The target is a thioredoxin family protein from Microbacteriaceae.

Target sequence: MRVEILHIEDCANWEEAALRVRTALAVTGHEDATIIITTLRTQEDAARVAFAGSPTITVDGQDLFPTDGGTTDLACRIYFTPSGLAGLPTVGQLTEAIGHRRIGGARVGGATS

Starting minibinder: SSRYFRNLARAFSRKAVRLGLSREEFERELENFVENLTDSMKRELEDPDERRRFRRDFRDFYDEYQREKNQ

Co-folded model of the target and the binder:
Amino acid sequence: MRVEILHIEDCANWEEAALRVRTALAVTGHEDATIIITTLRTQEDAARVAFAGSPTITVDGQDLFPTDGGTTDLACRIYFTPSGLAGLPTVGQLTEAIGHRRIGGARVGGATS
Amino acid sequence: SSRYFRNLARAFSRKAVRLGLSREEFERELENFVENLTDSMKRELEDPDERRRFRRDFRDFYDEYQREKNQ
């Protein structure tokens, strides 16, 4: 599992994002996963990855929250959370998104066990 | 800092308009958003003048995007 936090210099919340992602990885049994921090500086940089505003969190190159759609704009991202609009997803949202990928795949492929 | 806060205000207000939030809903979301800022950001906003400017930027961008949506 490859986890990447895509951010821009002008949106200074990637450190908190990393803390939340680390917590969610631990809760989902992925405490050994490496979190890669990637700074995007140009629109061309953003066009080469699954960026949807800063920060974007990807797992295996795919945005954990793809409903916002992609963008090449170097802008901050706003998440819709259970408590309202926020600059970061909650630990609970991250935990569910990461766990759904693993549990969903296993349940689809291994429902007979 | 102030560039980050201004970029955040732009992104938030654009999202609020795209979600169709009324002025009342927008104001509620803004106050909740401010209450849930990181400790680092909250420390930068301890100055009352900075808090007023921060909130004003959100409202100005909301008005701007709302006007554009209605055109």

All structures and outcomes here are computed predictions, and only experiments could confirm them.

What happens when Y4S puts a small polar side chain in the binder's first helix? The original Tyr4 rests against the target's Asp10, Cys11, Ala12 and Cys76.

Result: The variant scores above the start and becomes the working design. Ser4 hydrogen-bonds to the backbone of target Asp10, as does binder Asn7. Binder Leu19 and Phe33 also gain contacts, with target Leu85 and Gly87 respectively. Removing the ring may let the helix settle close enough for short polar groups to reach the target's backbone.

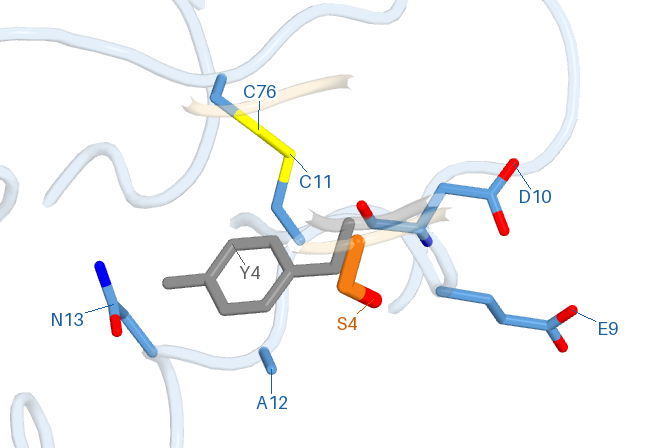
Y4S is shown near target Asp10, Cys11, Ala12 and Cys76, with the old side chain gray, the new one orange and target residues blue. Each close-up shows one of several predicted models, with close polar atoms joined by dashes; only those that persist from model to model count as bonds in the text.

How does F33P fare in helix 2? Binder Phe33 lies against the target's Ile78, Leu85, Ala86 and Gly87.

Result: It scores far below the working design, so Phe33 stays. The binder can no longer be placed reliably on the target. Proline removes a broad hydrophobic surface and tends to disrupt helices, and either effect could be responsible.

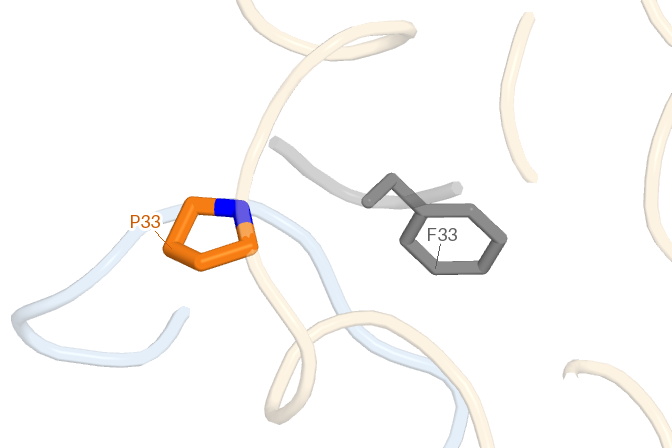
F33P is shown with the old binder laid onto the new pose and no target residue near enough to draw.

What comes of pairing M41Q in helix 3 with R55Y in helix 4? Binder Met41 only grazes target Asn13, while Arg55 has no lasting contact with the target.

Result: The pair scores above the working design, and both substitutions carry forward. Gln41 hydrogen-bonds to target Asn13, while Tyr55 stays out of steady contact. Binder Ser4 shifts its backbone bond from target Asp10 to Ala12, and binder Asn36 gains a bond to target Ser83. Meanwhile, binder Asn32 loses its bond to that serine's backbone, and Phe33 leaves target Gly87. An amide plausibly suits Asn13 better than methionine does, but this step cannot separate the two substitutions.

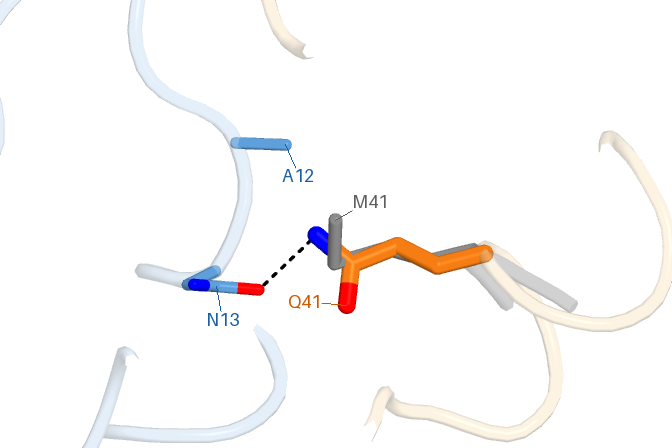
M41Q is shown beside target Ala12 and Asn13.

What if helix 1 takes S4H, A11L and F12I together? Binder Ser4 bonds to the backbone of target Ala12, Ala11 touches target Cys76 and Ile78, and Phe12 touches target Ile78 and Leu85.

Result: This combination scores far below the working design and is dropped. No dependable arrangement of the complex emerges. Larger side chains at positions 4 and 11 may crowd the target, though none of the three can be blamed individually.

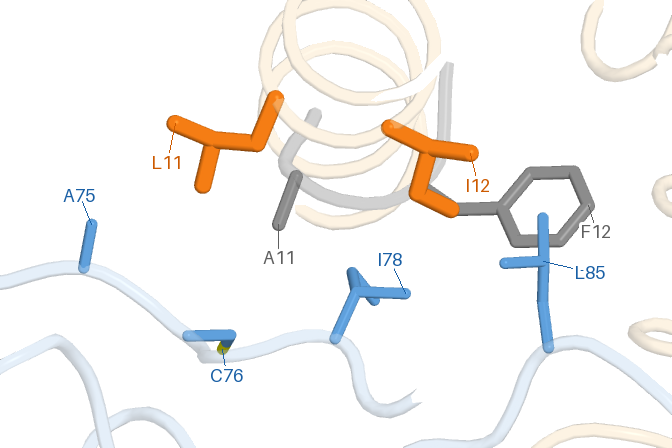
A11L and F12I are shown with target Ala75, Cys76, Ile78 and Leu85.

What does K15T do in helix 1? Binder Lys15 forms a salt bridge with target Asp68 and lies along target Ile78 and Phe80.

Result: The two versions score about level, and the working design keeps lysine. Thr15 touches target Ile78 and Leu85 without the salt bridge, suggesting that the charge pair is dispensable or that the new packing offsets its loss.

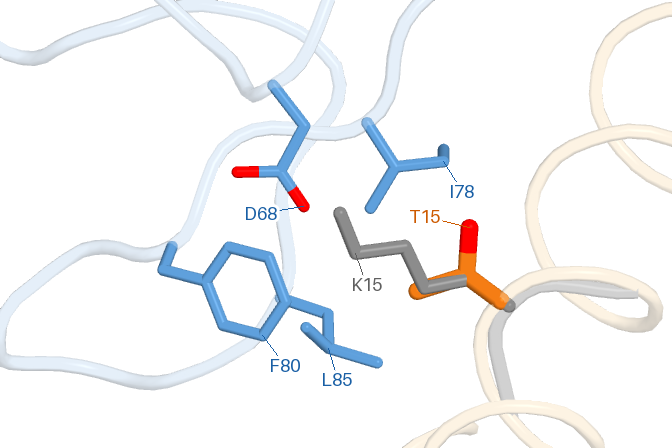
K15T is shown among target Asp68, Ile78, Phe80 and Leu85.

How does the design respond to R56Q? Binder Arg56 sits in helix 4 without a regular partner on the target.

Result: It scores about the same, and the substitution is not kept. Gln56 finds no partner either, which probably explains why losing the charge matters so little.

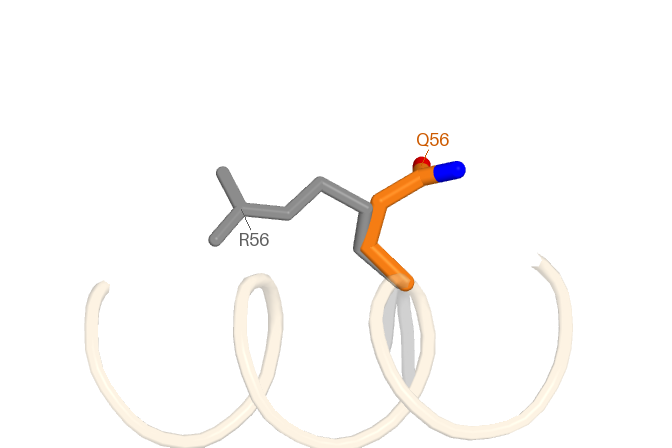
R56Q is shown with no target residue close enough to draw.

Where does N32S leave the design? In helix 2, binder Asn32 currently just brushes target Ser83.

Result: The variant scores roughly even with the working design, which retains Asn32. Ser32 does make a hydrogen bond to the backbone of target Ser83. Such a bond need not bring a gain, perhaps because both partners must give up bonds to water to form it.

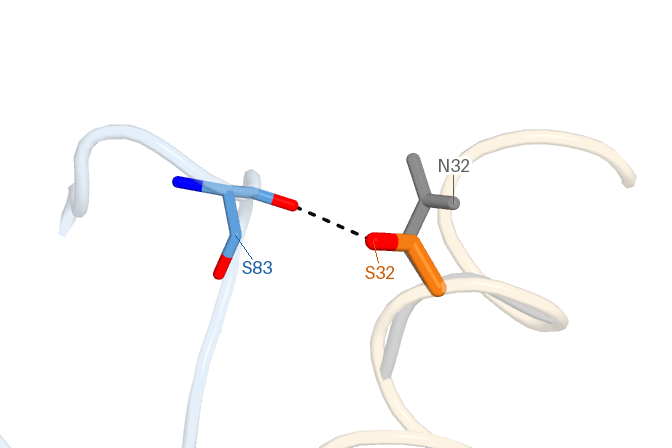
N32S is shown next to target Ser83.

What follows from R14N in helix 1? At this stage, binder Arg14 makes no consistent contact with the target.

Result: The design scores much as before, and arginine remains. Asn14 also fails to engage the target, so the exchange appears to leave the interface alone.

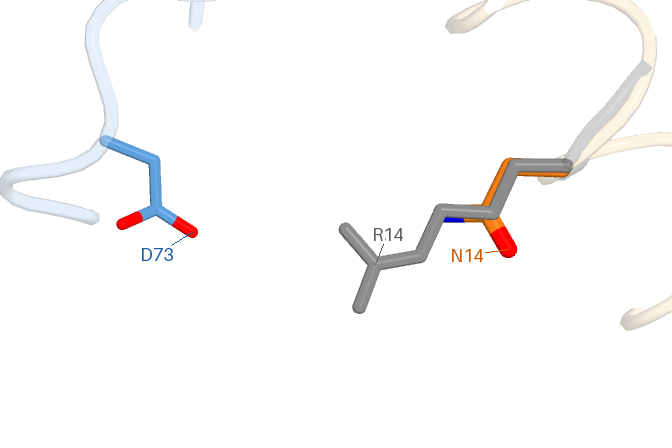
R14N is shown with target Asp73.

What about F5L in helix 1 together with F58I and R59Y in helix 4? None of the binder's Phe5, Phe58 and Arg59 touches the target steadily.

Result: The trio scores above the working design and is carried forward. The new side chains have no steady target contacts either, yet the interface shifts. Binder Arg14 gains a salt bridge to target Asp73, Asn32 meets target Gly84, and Asn36 bonds to the backbone of target Leu85. Binder Leu8 and Phe12 lose touch with target Cys76 and Ile78, respectively. Repacking within the binder may adjust how its helices meet the target, but each substitution's share is unknown.

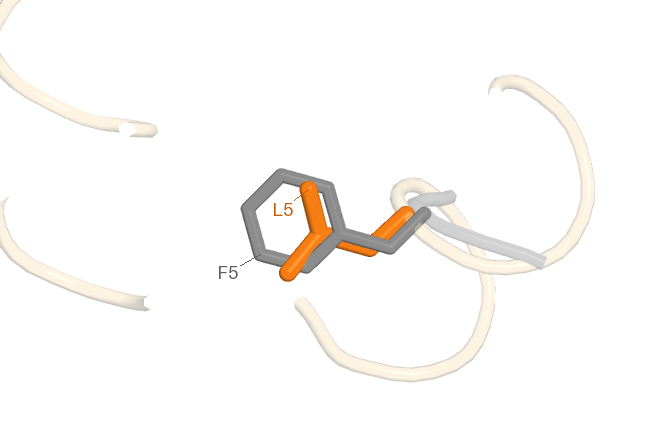
F5L is shown without target residues, none being close enough to draw.

How does helix 2 take N32T, F33R and N36Y? Binder Asn32 touches target Gly84, and Phe33 covers target Ile78, Leu85 and Ala86. Binder Asn36 bonds to the target's Ser83 side chain and to the Ser83 and Leu85 backbone, while resting on Ala86.

Result: Scoring far below the working design, this variant is discarded. Thr32 has no stable contact, Arg33 touches target Ser83 and bonds to its backbone, and Tyr36 merely skims target Leu85, Ala86 and Gly87. Binder Phe12 and Lys15 pick up some packing, apparently too little to replace both a hydrophobic anchor and a hydrogen-bond network.

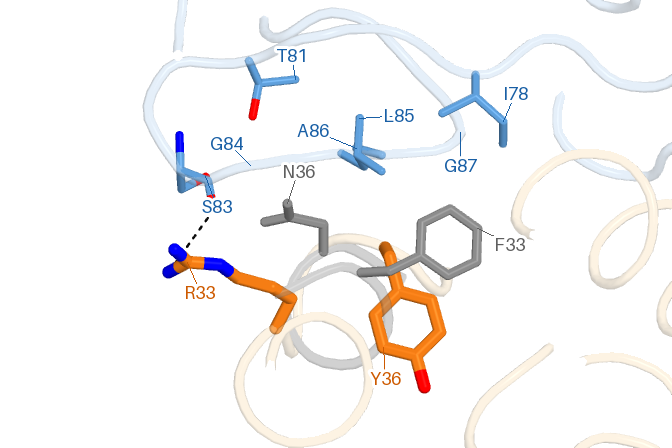
N36Y and F33R are shown with target Ile78, Thr81 and Ser83 through Gly87.

What is the effect of S4R, N7R and Q41H? The binder's Ser4 and Asn7 bond to the target backbone at Ala12 and Asp10, respectively, and its Gln41 bonds to target Asn13.

Result: The set scores far below the working design and is not adopted. Arg4 lies against target Asp10. Arg7 forms a salt bridge with that aspartate, touches target Ile8 and bonds to the backbone of target Leu74, while His41 hardly reaches target Ala12 and Asn13. Binder Asn32 regains its backbone bond to target Ser83, but the bridge to target Asp73 and the packing against target Phe80 disappear. The long arginines may displace helix 1, although losing the glutamine could matter too.

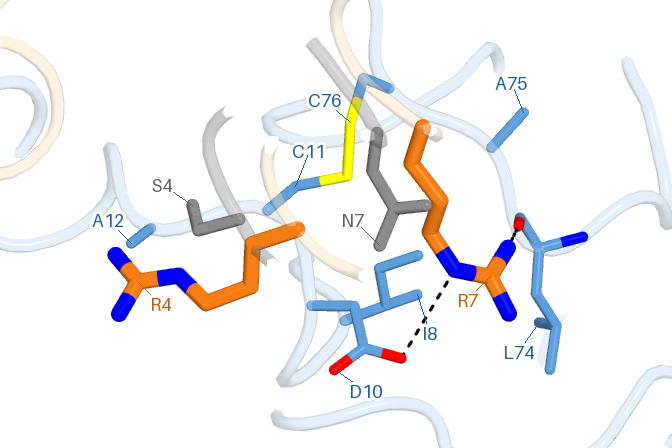
N7R and S4R are shown near target Ile8, Asp10, Ala12 and Leu74.

What do R3G, K15H and E29I bring? Binder Arg3 leans on target Asp10, and Lys15 on target Ile78 and Phe80. In helix 2, Glu29 touches target Leu85 and bonds to its backbone.

Result: Together they score below the working design, which stands. Gly3 scarcely meets target Asp10, His15 touches target Ile78 and Leu85, and Ile29 keeps the Leu85 contact without the hydrogen bond. Binder Leu19 comes away from target Phe80 and Leu85, and Asn32 from target Gly84. The missing bond and thinner packing are plausible causes, but no single substitution is isolated.

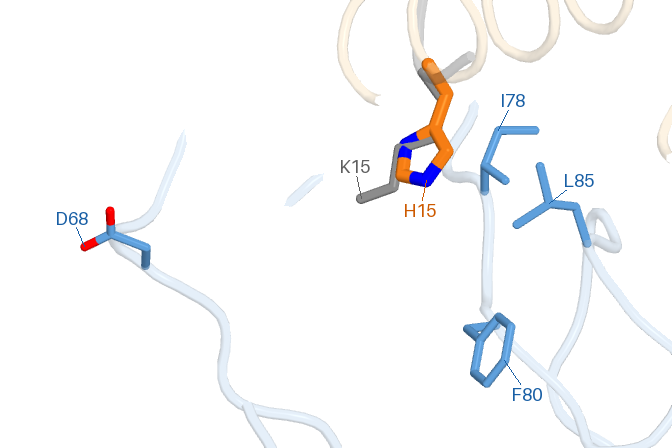
K15H is shown with target Asp68, Ile78, Phe80 and Leu85.

How do N32T and N36L perform with binder Phe33 left in place? Asn32 touches target Gly84, while Asn36 bonds to target Ser83 and Leu85 and touches target Ala86.

Result: The pair scores far below the working design, and both asparagines stay. Thr32 rests on target Ser83, and Leu36 on target Ser83 and Ala86. Binder Arg14 loses its bridge to target Asp73. A leucine side chain cannot hydrogen-bond, so it may leave the loop's polar groups unsatisfied, though threonine could also contribute.

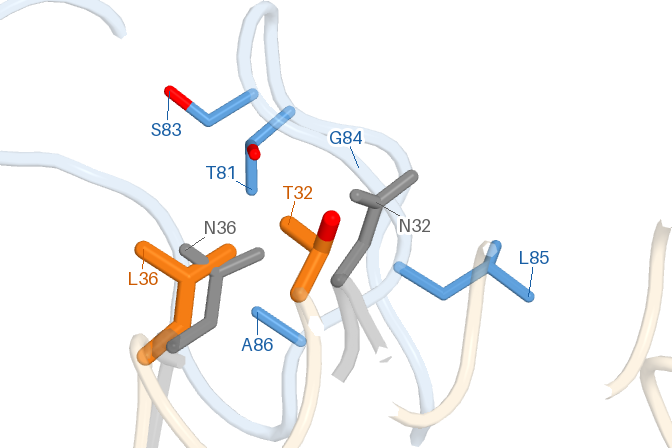
N36L and N32T are shown beside target Thr81 and Ser83 through Ala86.

What if K15I places a branched hydrophobic residue in helix 1? Binder Lys15 now lies against target Ile78 and Phe80, without its earlier salt bridge.

Result: Isoleucine scores about level with lysine and is not taken up. Ile15 touches only target Ile78. Lysine, threonine and isoleucine all reach that residue, which may be why this position accepts such different side chains.

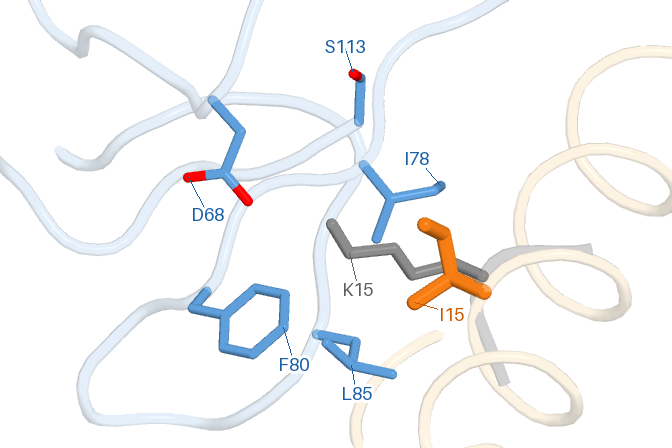
K15I is shown near target Asp68, Ile78, Phe80 and Leu85.

How does R14Y compare with the working design? Binder Arg14, in helix 1, now forms a salt bridge with target Asp73.

Result: Neither scores clearly above the other, so Arg14 is retained. Tyr14 makes no lasting target contact. The bridge seems to add little, as is common for charge pairs exposed to water.

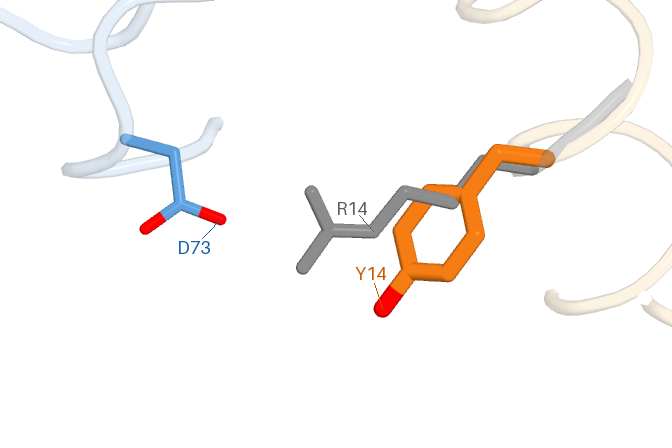
R14Y is shown with target Asp73.

What does N36M do on its own? From helix 2, binder Asn36 bonds to the target's Ser83 side chain and the Ser83 and Leu85 backbone, and touches target Ala86.

Result: Methionine scores below the working design and is set aside. Met36 lies against target Ser83, Gly84 and Ala86 but makes none of those bonds. Binder Arg14, Asn32 and Gln41 also lose their respective links to target Asp73, Gly84 and Asn13. This step isolates position 36 and suggests that its hydrogen bonds help seat the whole binder.

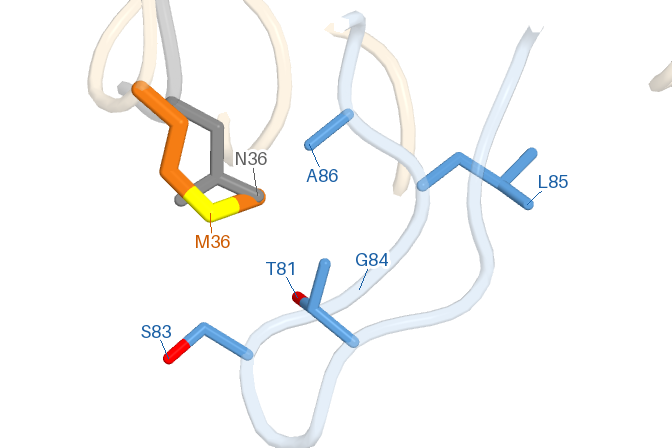
N36M is shown beside target Thr81 and Ser83 through Ala86.

What happens with F12I alone? Binder Phe12, in helix 1, currently touches target Leu85.

Result: It scores on a par with the working design, which keeps Phe12. Ile12 contacts target Ile78 and Leu85, so a hydrophobic side chain without a ring seems sufficient. This points toward S4H or A11L in the earlier combined loss, although the binder has changed since that step.

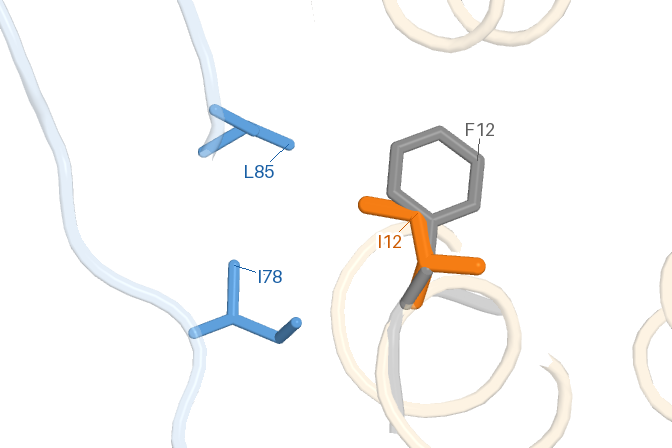
F12I is shown against target Ile78 and Leu85.

The best design overall carries Y4S, F5L, M41Q, R55Y, F58I and R59Y. It scores far above the start, and its interface is predicted with confidence.

Final sequence: SSRSLRNLARAFSRKAVRLGLSREEFERELENFVENLTDSQKRELEDPDERRRFYRDIYDFYDEYQREKNQ

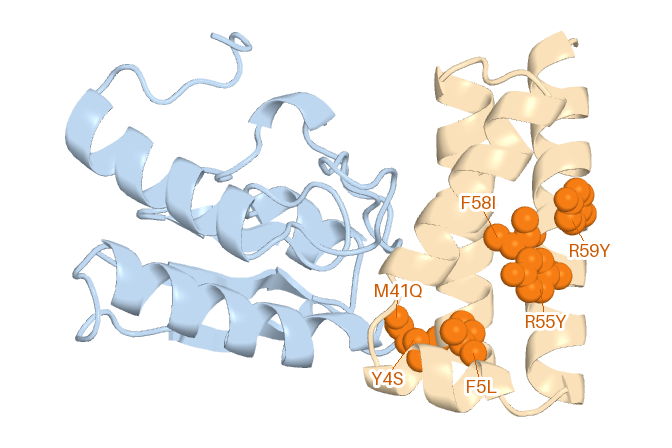
The whole final complex is shown with the target pale blue, the binder pale orange and side chains that differ from the start as orange spheres.

What, then, does this target want from a binder? The predictions favor hydrophobic cover for the target loop around Ile78, Phe80, Leu85 and Ala86, supplied by binder Ala11, Phe12, Leu19 and Phe33, with isoleucine also acceptable at position 12. They also favor polar partners for that loop's backbone. Binder Asn36 has the clearest support, while the case for Glu29 rests on a combined step.

Near target Asp10 through Asn13, the predictions favor a small serine at binder position 4, accompanied by the neutral hydrogen-bonding residues Asn7 and Gln41. Binder positions 14, 15, 32 and 56 tolerate the single substitutions tried, and Leu5, Ile58 and Tyr59 help as a group from outside the interface.

The predictions disfavor proline at binder position 33 and trading the hydrogen bonds of Asn36 for hydrophobic bulk. Less certainly, because these changes come with others, they argue against arginine at position 33 and larger side chains at positions 7 and 11. An extra salt bridge or hydrogen bond does not by itself promise stronger predicted binding.